The target is a bacterial Pleckstrin homology domain-containing protein from Actinomycetota, possibly just one domain of it.

Target sequence: MATLAVEGDELHLQLSTWEKIGAFHSDIRVPTDSVAAVDVATVPRSTVRGMRSPGTGLPGVVALGTWRYRGGPDFIAVYRNRPSVVVTLRNQPFTRLIVSVDDPDAVAAEIRRAIPSAAA

Starting nanobody binder, numbered sequentially along the chain: QVQLVESGGGLVQSGDSLRLSCTASGRTSLILLMGWYRQAPGKRRELVADIFPDGFTDYADSVKGRFTISRDNTKDTVYLQMNSLKPEDTAVYYCNAILLGGGSQYWGKGTQVTVSS

In silico complex, binder last:
């Protein structure tokens, strides 16, 4: 399962090997100061927008990869029955990262603490 | 192009245990998710449990603590250990595989589990 952690001045989305294959994408690193917002979604399907290109998708089961729309794209790694963190980014290739994580409130809090411009 | 063969179903009494197994063949290297669904008469097919290649699992609330899913990647086989069976667990149990790269979904023919009171 993917992890989303602050490592120094970067937010690191680490994908497992099978997630990299299914998403057609490697790990994602963005500067912490590119984070505009962090939210928790208990029903992550409601956050999915646009069309998958590329990735793995089965509605109600898995969304893994790139979702493209006007205002996107989003990178998504969500699985059924799992709450997710929604990270909104500025000036990055992805507009949002939407990721199922084990403790979304703790992960969101960690990211919020690491936003230097917001915290200062 | 994945074939799934289930085994281990049968007639048991309330409180008994059963172990189901499902073996995949064909393009098994692309399997993301293997799992078990069940369908009782007059009901929709519902998820029972699934398991990812790295061992993460998900369970229906109705079976948590009683059922355990496991996966042997060397044999392309998934198991469902069903303990403390109840009459409500009576259903046809289907093996399911979801593949990387498009989410193609494959199903076994199913195995009947009947739990008498």
């Amino acid at each position: 399962m993917a992890t989303l952690a602050v490592e120094g001045d970067e937010l690191h989305l680490q994908l497992s090997t099978w997630e990299k294959i299914g998403a057609f994408h490697s790990d994602i690193r963005v500067p912490t100061d590119s984070v505009a917002a962090v939210d928790v979604a208990t029903v992550p399907r409601s956050t999915v927008r646009g069309m998958r290109s590329p990735g793995t998708g089965l509605p109600g089961v898995v969304a893994l990869g790139t979702w493209r729309y006007r205002g996107g794209p989003d990178f998504i790694a969500v699985y059924r029955n799992r709450p997710s963190v929604v990270v909104t980014l500025r000036n990055q290739p992805f507009t949002r990262l939407i990721v199922s994580v084990d403790d979304p409130d703790a992960v969101a809090a960690e990211i919020r603490r690491a936003i230097p411009s917001a915290a200062a | 192009q994945v074939q799934l063969v289930e085994s281990g179903g049968g007639l048991v009494q309330s409180g008994d245990s059963l172990r189901l197994s499902c073996t995949a063949s064909g393009r098994t290297s692309l399997i993301l998710l293997m799992g078990w669904y069940r369908q009782a008469p007059g009901k929709r097919r519902e998820l029972v449990a699934d398991i990812f290649p790295d061992g993460f699992t998900d369970y229906a609330d109705s079976v948590k603590g009683r059922f355990t899913i496991s996966r042997d990647n060397t044999k392309d086989t998934v198991y469902l250990q069903m303990n403390s069976l109840k009459p409500e667990d009576t259903a046809v149990y289907y093996c399911n595989a979801i593949l990387l790269g498009g989410g193609s979904q494959y199903w076994g023919k199913g195995t009947q589990v009947t739990v008498s009171s």

Every structure and every effect on binding here is a computed prediction, not a measurement.

## Mutant 1: L100I

The binder's L100, in CDR3, packs against I21 and G22 in a target helix. What's the likely effect of L100I?

Prediction: Likely no real change in binding. I100 keeps both contacts and also reaches the target's F24. Isoleucine matches leucine in size and hydrophobicity, so it probably fills the site about as well. The starting design remains the running best.

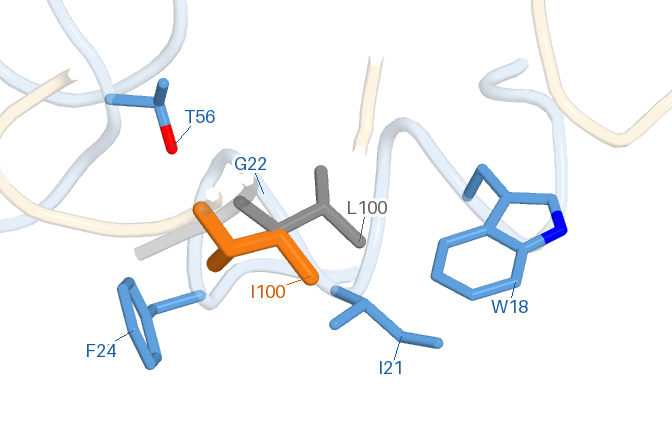
L100I near the target's W18, I21, G22 and F24, with the old side chain gray, the new one orange and target residues blue. These views use one predicted model apiece and draw its polar contacts as dashes; the text goes by what most predictions agree on, which may be fewer bonds.

## Mutant 2: D54A

In CDR2, the binder's D54 hydrogen bonds to the backbone of the target's M1 and rests against the target's W18. Does D54A strengthen, weaken or preserve binding?

Prediction: It weakens binding greatly, by this estimate. The mutant has no reliably modelled position on the target. Alanine's methyl group cannot accept a hydrogen bond, so losing the link to M1 is a plausible cause. D54 stays.

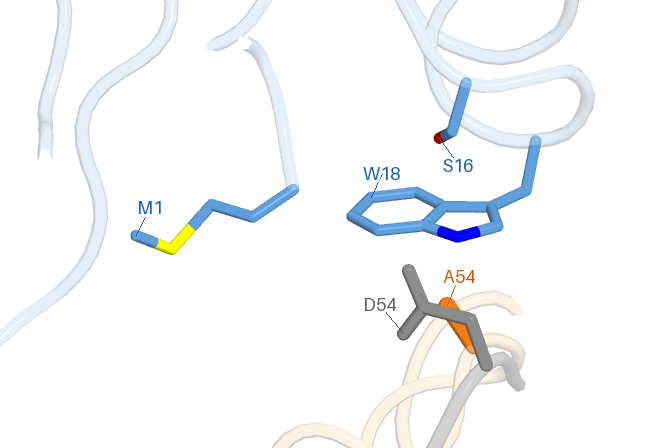
D54A laid onto the earlier design's pose, with the target's M1, S16 and W18.

## Mutant 3: D54Y

This replacement puts an aromatic ring where the binder's D54 meets the target's M1 and W18. What consequence does D54Y have for binding?

Prediction: Binding becomes much weaker, and no convincing complex emerges. Tyrosine can hydrogen bond, but its hydroxyl lies much farther out than aspartate's carboxylate and probably cannot make the same link to M1. The replacement is dropped.

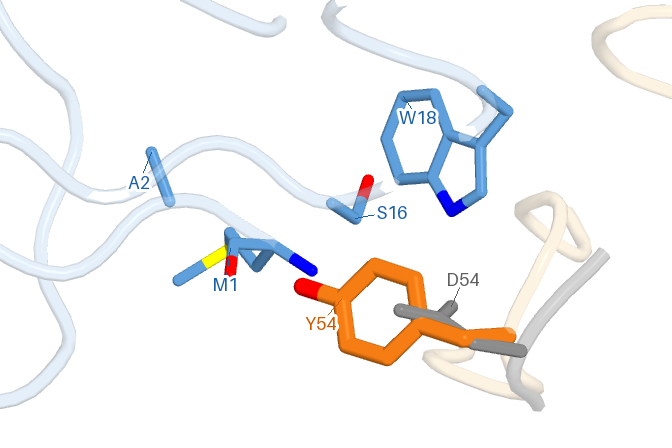
D54Y overlaid on the earlier design's pose, beside the target's M1, A2, S16 and W18.

## Mutant 4: P53W

The binder's P53, also in CDR2, lies against the target's helical W18. Is P53W an upgrade over the running best for binding?

Prediction: No, it's a steep downgrade. How the mutant would dock is uncertain. Proline is compact and restrains the backbone, so tryptophan may both crowd W18 and loosen the loop that presents the binder's D54. P53 stays.

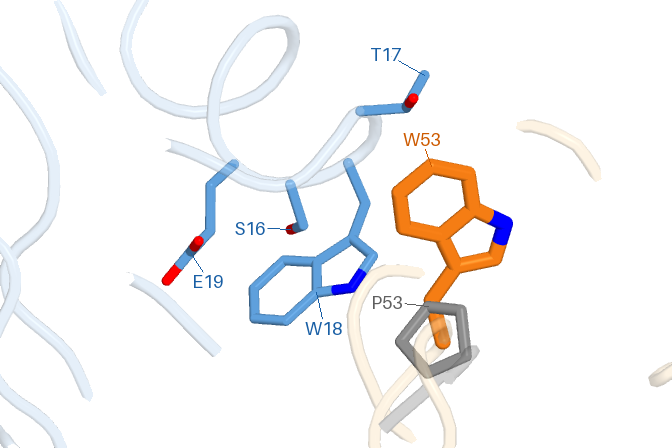
P53W placed on the earlier design's pose, with the target's S16, T17, W18 and E19.

## Mutant 5: P53F

Phenylalanine offers a smaller ring than tryptophan where the binder's P53 touches the target's W18. Does P53F confer improved recognition of the target?

Prediction: No, recognition worsens sharply, again without a dependable binding mode. Both aromatic replacements add bulk and remove proline's rigidity, and these mutants cannot show which matters more. The running best is unchanged.

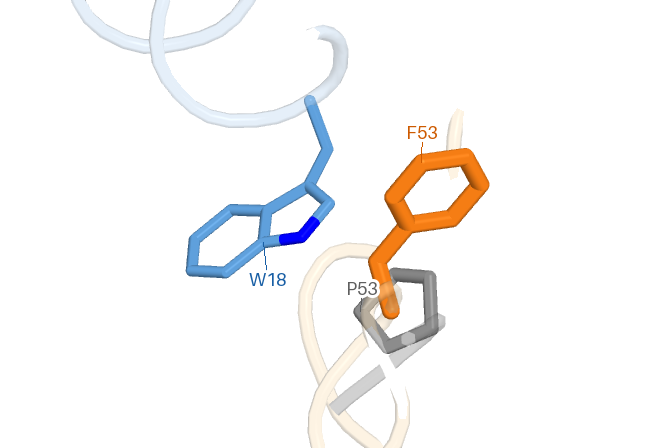
P53F laid onto the earlier design's pose, next to the target's W18.

## Mutant 6: D54F

Here a purely hydrophobic ring replaces the binder's D54, which contacts the target's M1 backbone and W18 side chain. What's the likely effect of D54F?

Prediction: Likely a large loss in binding. The mutant cannot be placed on the target with confidence. Phenylalanine could in principle stack with W18, but that apparently does not make up for the missing hydrogen bond acceptor. D54 is retained.

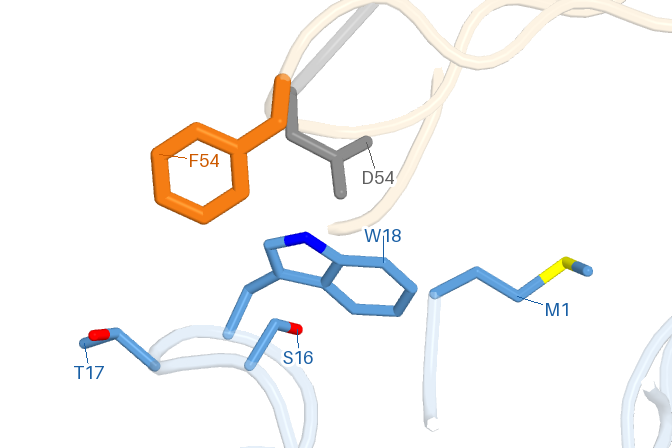
D54F superimposed on the earlier design's pose, with the target's M1, S16, T17 and W18.

## Mutant 7: L99F

The binder's L99, in CDR3, only grazes T56 on a target strand. Does L99F strengthen, weaken or preserve binding?

Prediction: It preserves binding, by this estimate. F99 has the same marginal contact with the target's T56. The side chain seems to lie mostly outside the interface, where extra hydrophobic surface has little to pack against. L99 stays.

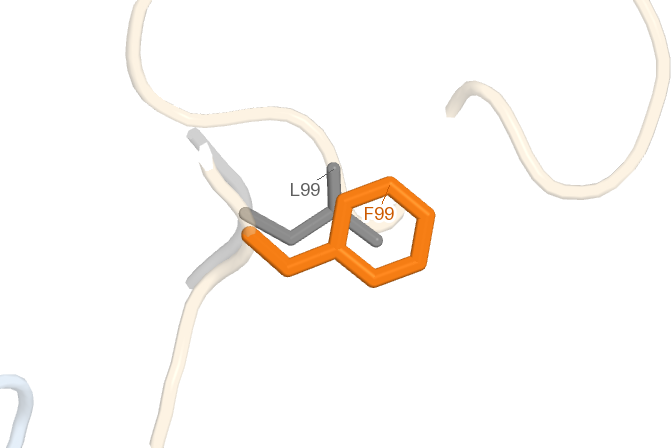
Close-up of L99F, with no target residue near enough to draw.

## Mutant 8: T57L

The binder's T57, in CDR2, just brushes R82 in a target loop. What consequence does T57L have for binding?

Prediction: Binding becomes far weaker, and the modelled complex is unreliable. So faint a contact does not explain the loss. Threonine is small, polar and branched close to the backbone, and it may help CDR2 hold its shape in a way leucine cannot. The replacement is discarded.

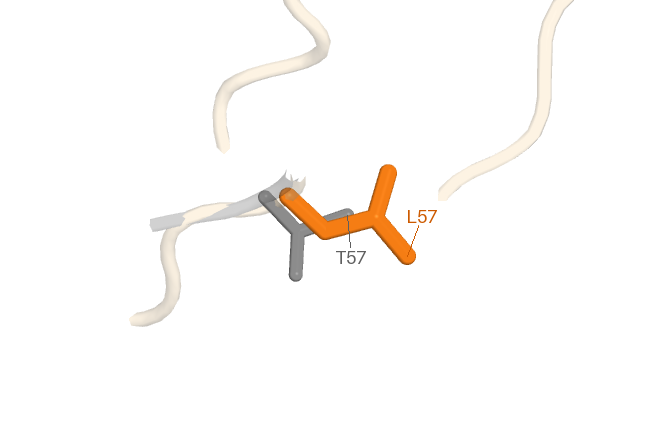
Close-up of T57L, where no target residue is within drawing range.

## Mutant 9: T57W

Tryptophan now takes the place of the binder's T57, with its slight contact to the target's R82. Is T57W an upgrade over the running best for binding?

Prediction: No, it's a major downgrade, with no well-defined docking. Two larger, more hydrophobic residues now give the same result, which suggests an indirect role for threonine in supporting the binder's local structure. The starting design is still the running best.

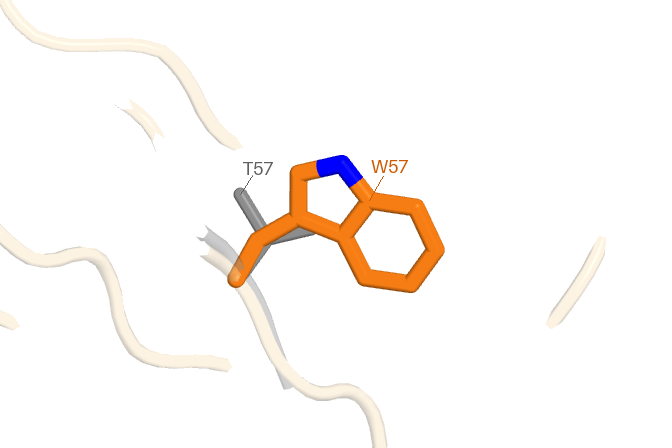
T57W laid onto the earlier design's pose, with no target residue close enough to show.

## Mutant 10: D54W

This replacement brings the largest side chain to the binder's D54, beside the target's M1 and W18. Does D54W confer improved recognition of the target?

Prediction: No, recognition worsens greatly, and the mutant's placement is in doubt. Alanine and three aromatics all fare poorly here, so crowding alone cannot account for the pattern. What they share is the loss of the short carboxylate that bonds to M1, the likeliest explanation. D54 stays.

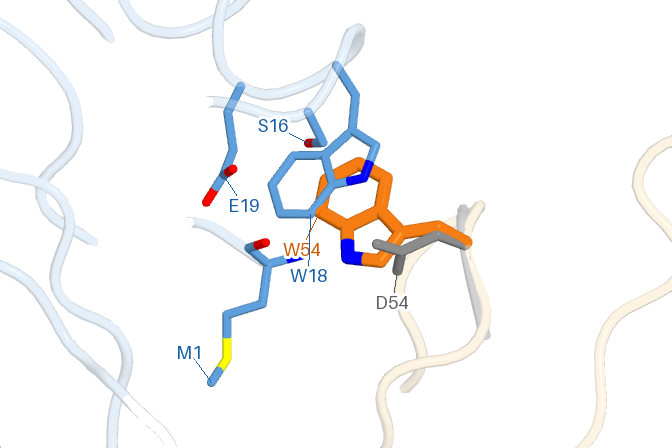
D54W overlaid on the earlier design's pose, with the target's M1, S16, W18 and E19.

## Mutant 11: F52L

The binder's F52, in CDR2, packs against the target's helical W18 and against Y79 on a target strand. What's the likely effect of F52L?

Prediction: Likely a gain in binding. L52 keeps the contact with Y79 and gives up the one with W18, while the binder's T57 gains a backbone hydrogen bond to the target's R82. The smaller, still hydrophobic side chain may let CDR2 settle closer to that target loop. This mutant becomes the running best.

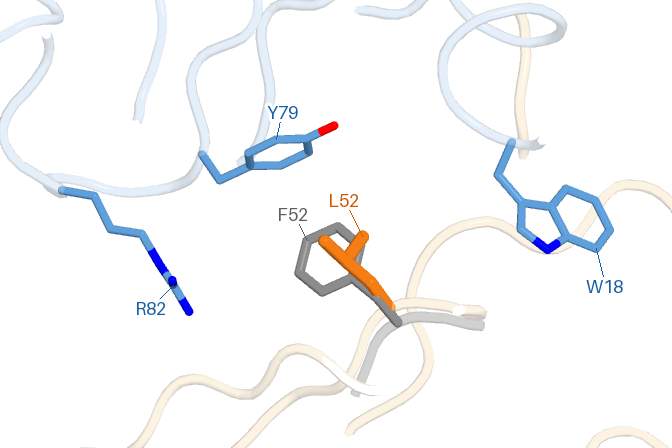
Close-up of F52L with the target's W18, Y79 and R82.

## Mutant 12: F56R

The binder's F56, in CDR2, leans on the target's M1. With F52L in place, does F56R strengthen, weaken or preserve binding?

Prediction: It strengthens binding, by this estimate. R56 still packs against M1 and adds a salt bridge to D102 in a target loop. Arginine probably suits the site because its hydrocarbon stem takes over the packing while its charged tip reaches the acid. The running best is now F52L/F56R.

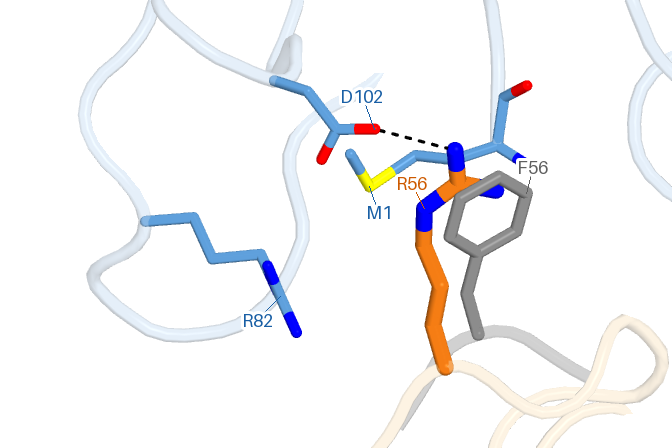
Close-up of F56R with the target's M1, R82 and D102.

## Mutant 13: D58R

In the running best, the binder's D58 in CDR2 forms a salt bridge with the target's R82. What consequence does D58R have for binding?

Prediction: Binding becomes much weaker, and no trustworthy arrangement is found. The replacement puts a long, positive side chain near the target's R80 and R82, so repulsion or crowding is a reasonable explanation. It does not show that the salt bridge itself is needed. D58R is set aside.

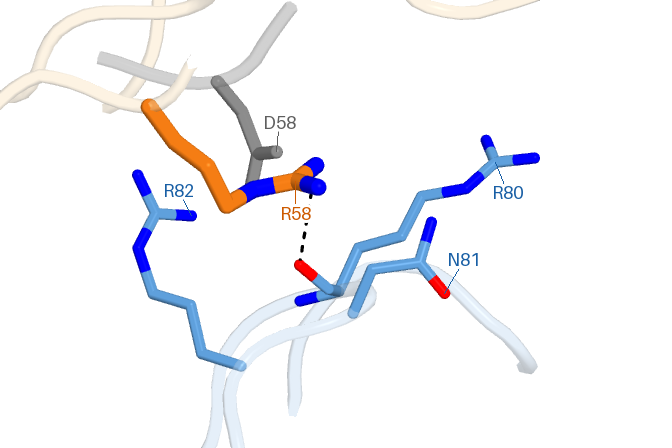
Close-up of D58R with the target's R80, N81 and R82.

## Mutant 14: L100V

In the running best, the binder's L100 packs against the target's W18 as well as I21 and G22. Is L100V an upgrade for binding?

Prediction: No, it's a large downgrade. V100 keeps I21 and G22 but no longer reaches W18, and the binder's L32 in CDR1 loses its contact with the target's V62. Valine is one carbon smaller than leucine or isoleucine, so it probably underfills the site and loosens the packing nearby. L100 stays.

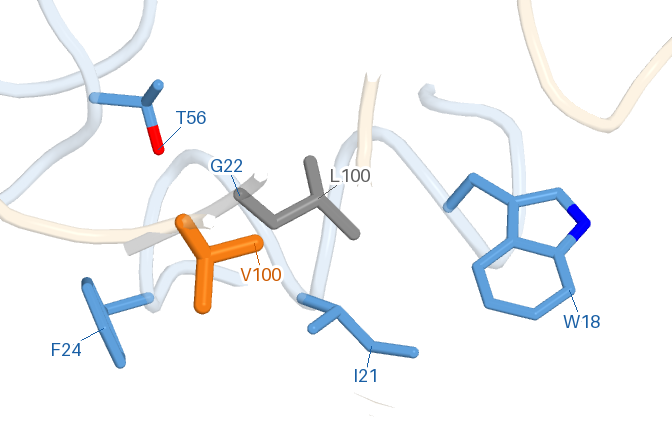
Close-up of L100V with the target's W18, I21, G22, F24 and T56.

## Mutant 15: Q105Y

The binder's Q105, in CDR3, rests on L58 in a target strand. Does Q105Y confer improved recognition of the target?

Prediction: No, recognition worsens. Y105 packs against the same target leucine and picks up no new partner. The contacts do not explain the decline, though a rigid ring may fit less easily than flexible glutamine. Q105 is kept.

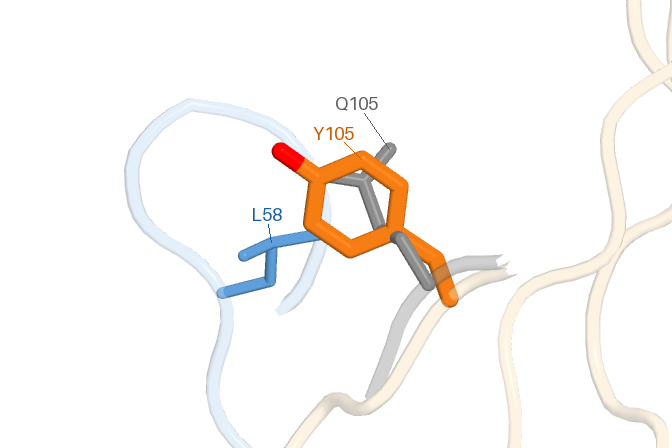
Close-up of Q105Y beside the target's L58.

## Mutant 16: L100Q

This replacement puts an amide where the binder's L100 meets the target's W18, I21 and G22. What's the likely effect of L100Q?

Prediction: Likely a large loss in binding, with no credible docked structure. Glutamine is long enough, but burying its polar tip against this nonpolar patch is probably costly. Together with the isoleucine and valine results, this suggests that both size and hydrophobicity matter. The running best stands.

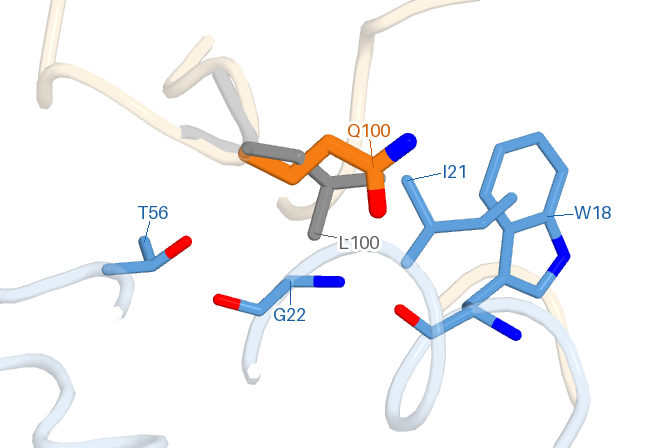
L100Q laid onto the earlier design's pose, with the target's W18, I21, G22 and T56.

## Mutant 17: I31R

The binder's I31, in CDR1, has no consistent contact with the target. Does I31R strengthen, weaken or preserve binding?

Prediction: It weakens binding severely, by this estimate, and leaves the complex poorly defined. No lost contact accounts for this. Isoleucine may support CDR1 and the neighboring L32, or a long, charged arginine may be hard to accommodate near the target's helix. I31 stays.

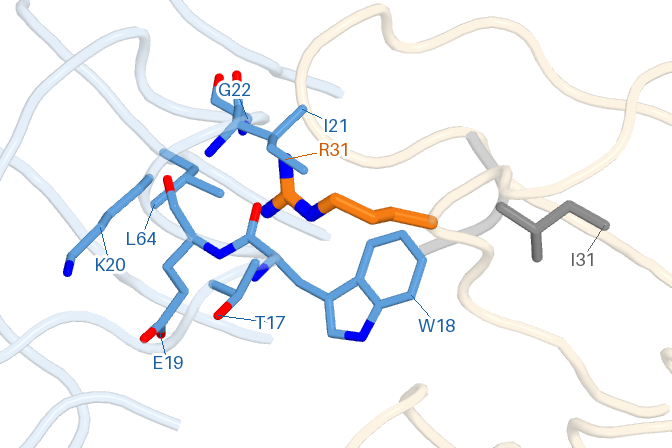
I31R placed on the earlier design's pose, near the target's W18, E19, K20, I21 and L64.

## Mutant 18: D58S

A small, neutral serine replaces the binder's D58, the salt bridge partner of the target's R82. What consequence does D58S have for binding?

Prediction: Binding becomes stronger. S58 only skims the target's R80, N81 and R82, and the binder's T57 loses its backbone hydrogen bond to R82. In exchange, R82 forms a salt bridge with the binder's D50 and packs against the binder's L52, while the binder's L32 gains contact with the target's Y79.

Serine seems to free R82 to settle against other partners. The trouble with D58R is therefore more likely its charge or bulk than the broken salt bridge. D58S joins the running best.

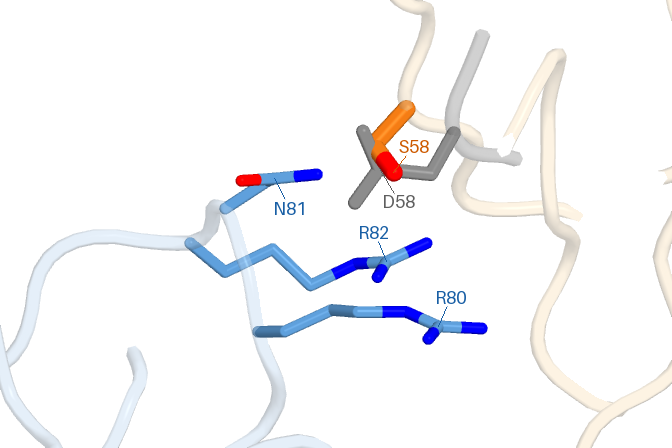
Close-up of D58S with the target's R80, N81 and R82.

## The best design overall

The best design is F52L/F56R/D58S, with all three replacements in CDR2. It is predicted to bind far better than the starting design, through a confidently modelled interface.

Final sequence: QVQLVESGGGLVQSGDSLRLSCTASGRTSLILLMGWYRQAPGKRRELVADILPDGRTSYADSVKGRFTISRDNTKDTVYLQMNSLKPEDTAVYYCNAILLGGGSQYWGKGTQVTVSS

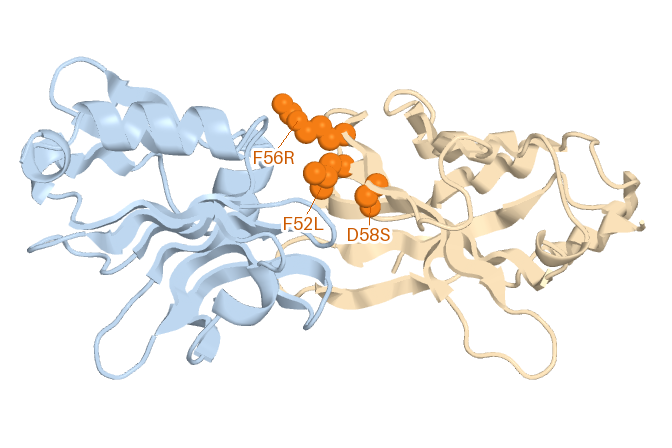
The whole final complex, with the target pale blue, the binder pale orange and the side chains that differ from the start as orange spheres.

## What this target wants from a binder

The predictions favor well-fitted hydrophobic side chains against the target's helix and strands. Binder position 100 calls for leucine, or the similarly sized isoleucine, against the target's I21 and G22. The binder's compact P53 suits the target's W18, and leucine is preferred to phenylalanine at binder position 52, beside the target's Y79.

At the target's loops, the predictions favor precisely placed polar groups. These are aspartate at binder position 54 for the target's M1 backbone, and arginine at 56 for the target's M1 and D102. A small, neutral serine at binder position 58 appears to let the binder's D50 pair with both R80 and R82 on the target.

Other binder residues carry the modelled interface but are never varied. L32 packs against the target's W18, V62 and Y79, and I98 against its L58 and V61. G101 makes a backbone hydrogen bond to the target's T56, and the framework residues Y37 and L47 engage the target's R80.

On the binder, the predictions argue against aromatics at 53, alanine or aromatics at 54, arginine at 58, valine or glutamine at 100, and tyrosine at 105. They also favor leaving the binder's I31 and T57 alone, since large side chains are predicted to be costly there even though the original residues make little contact with the target.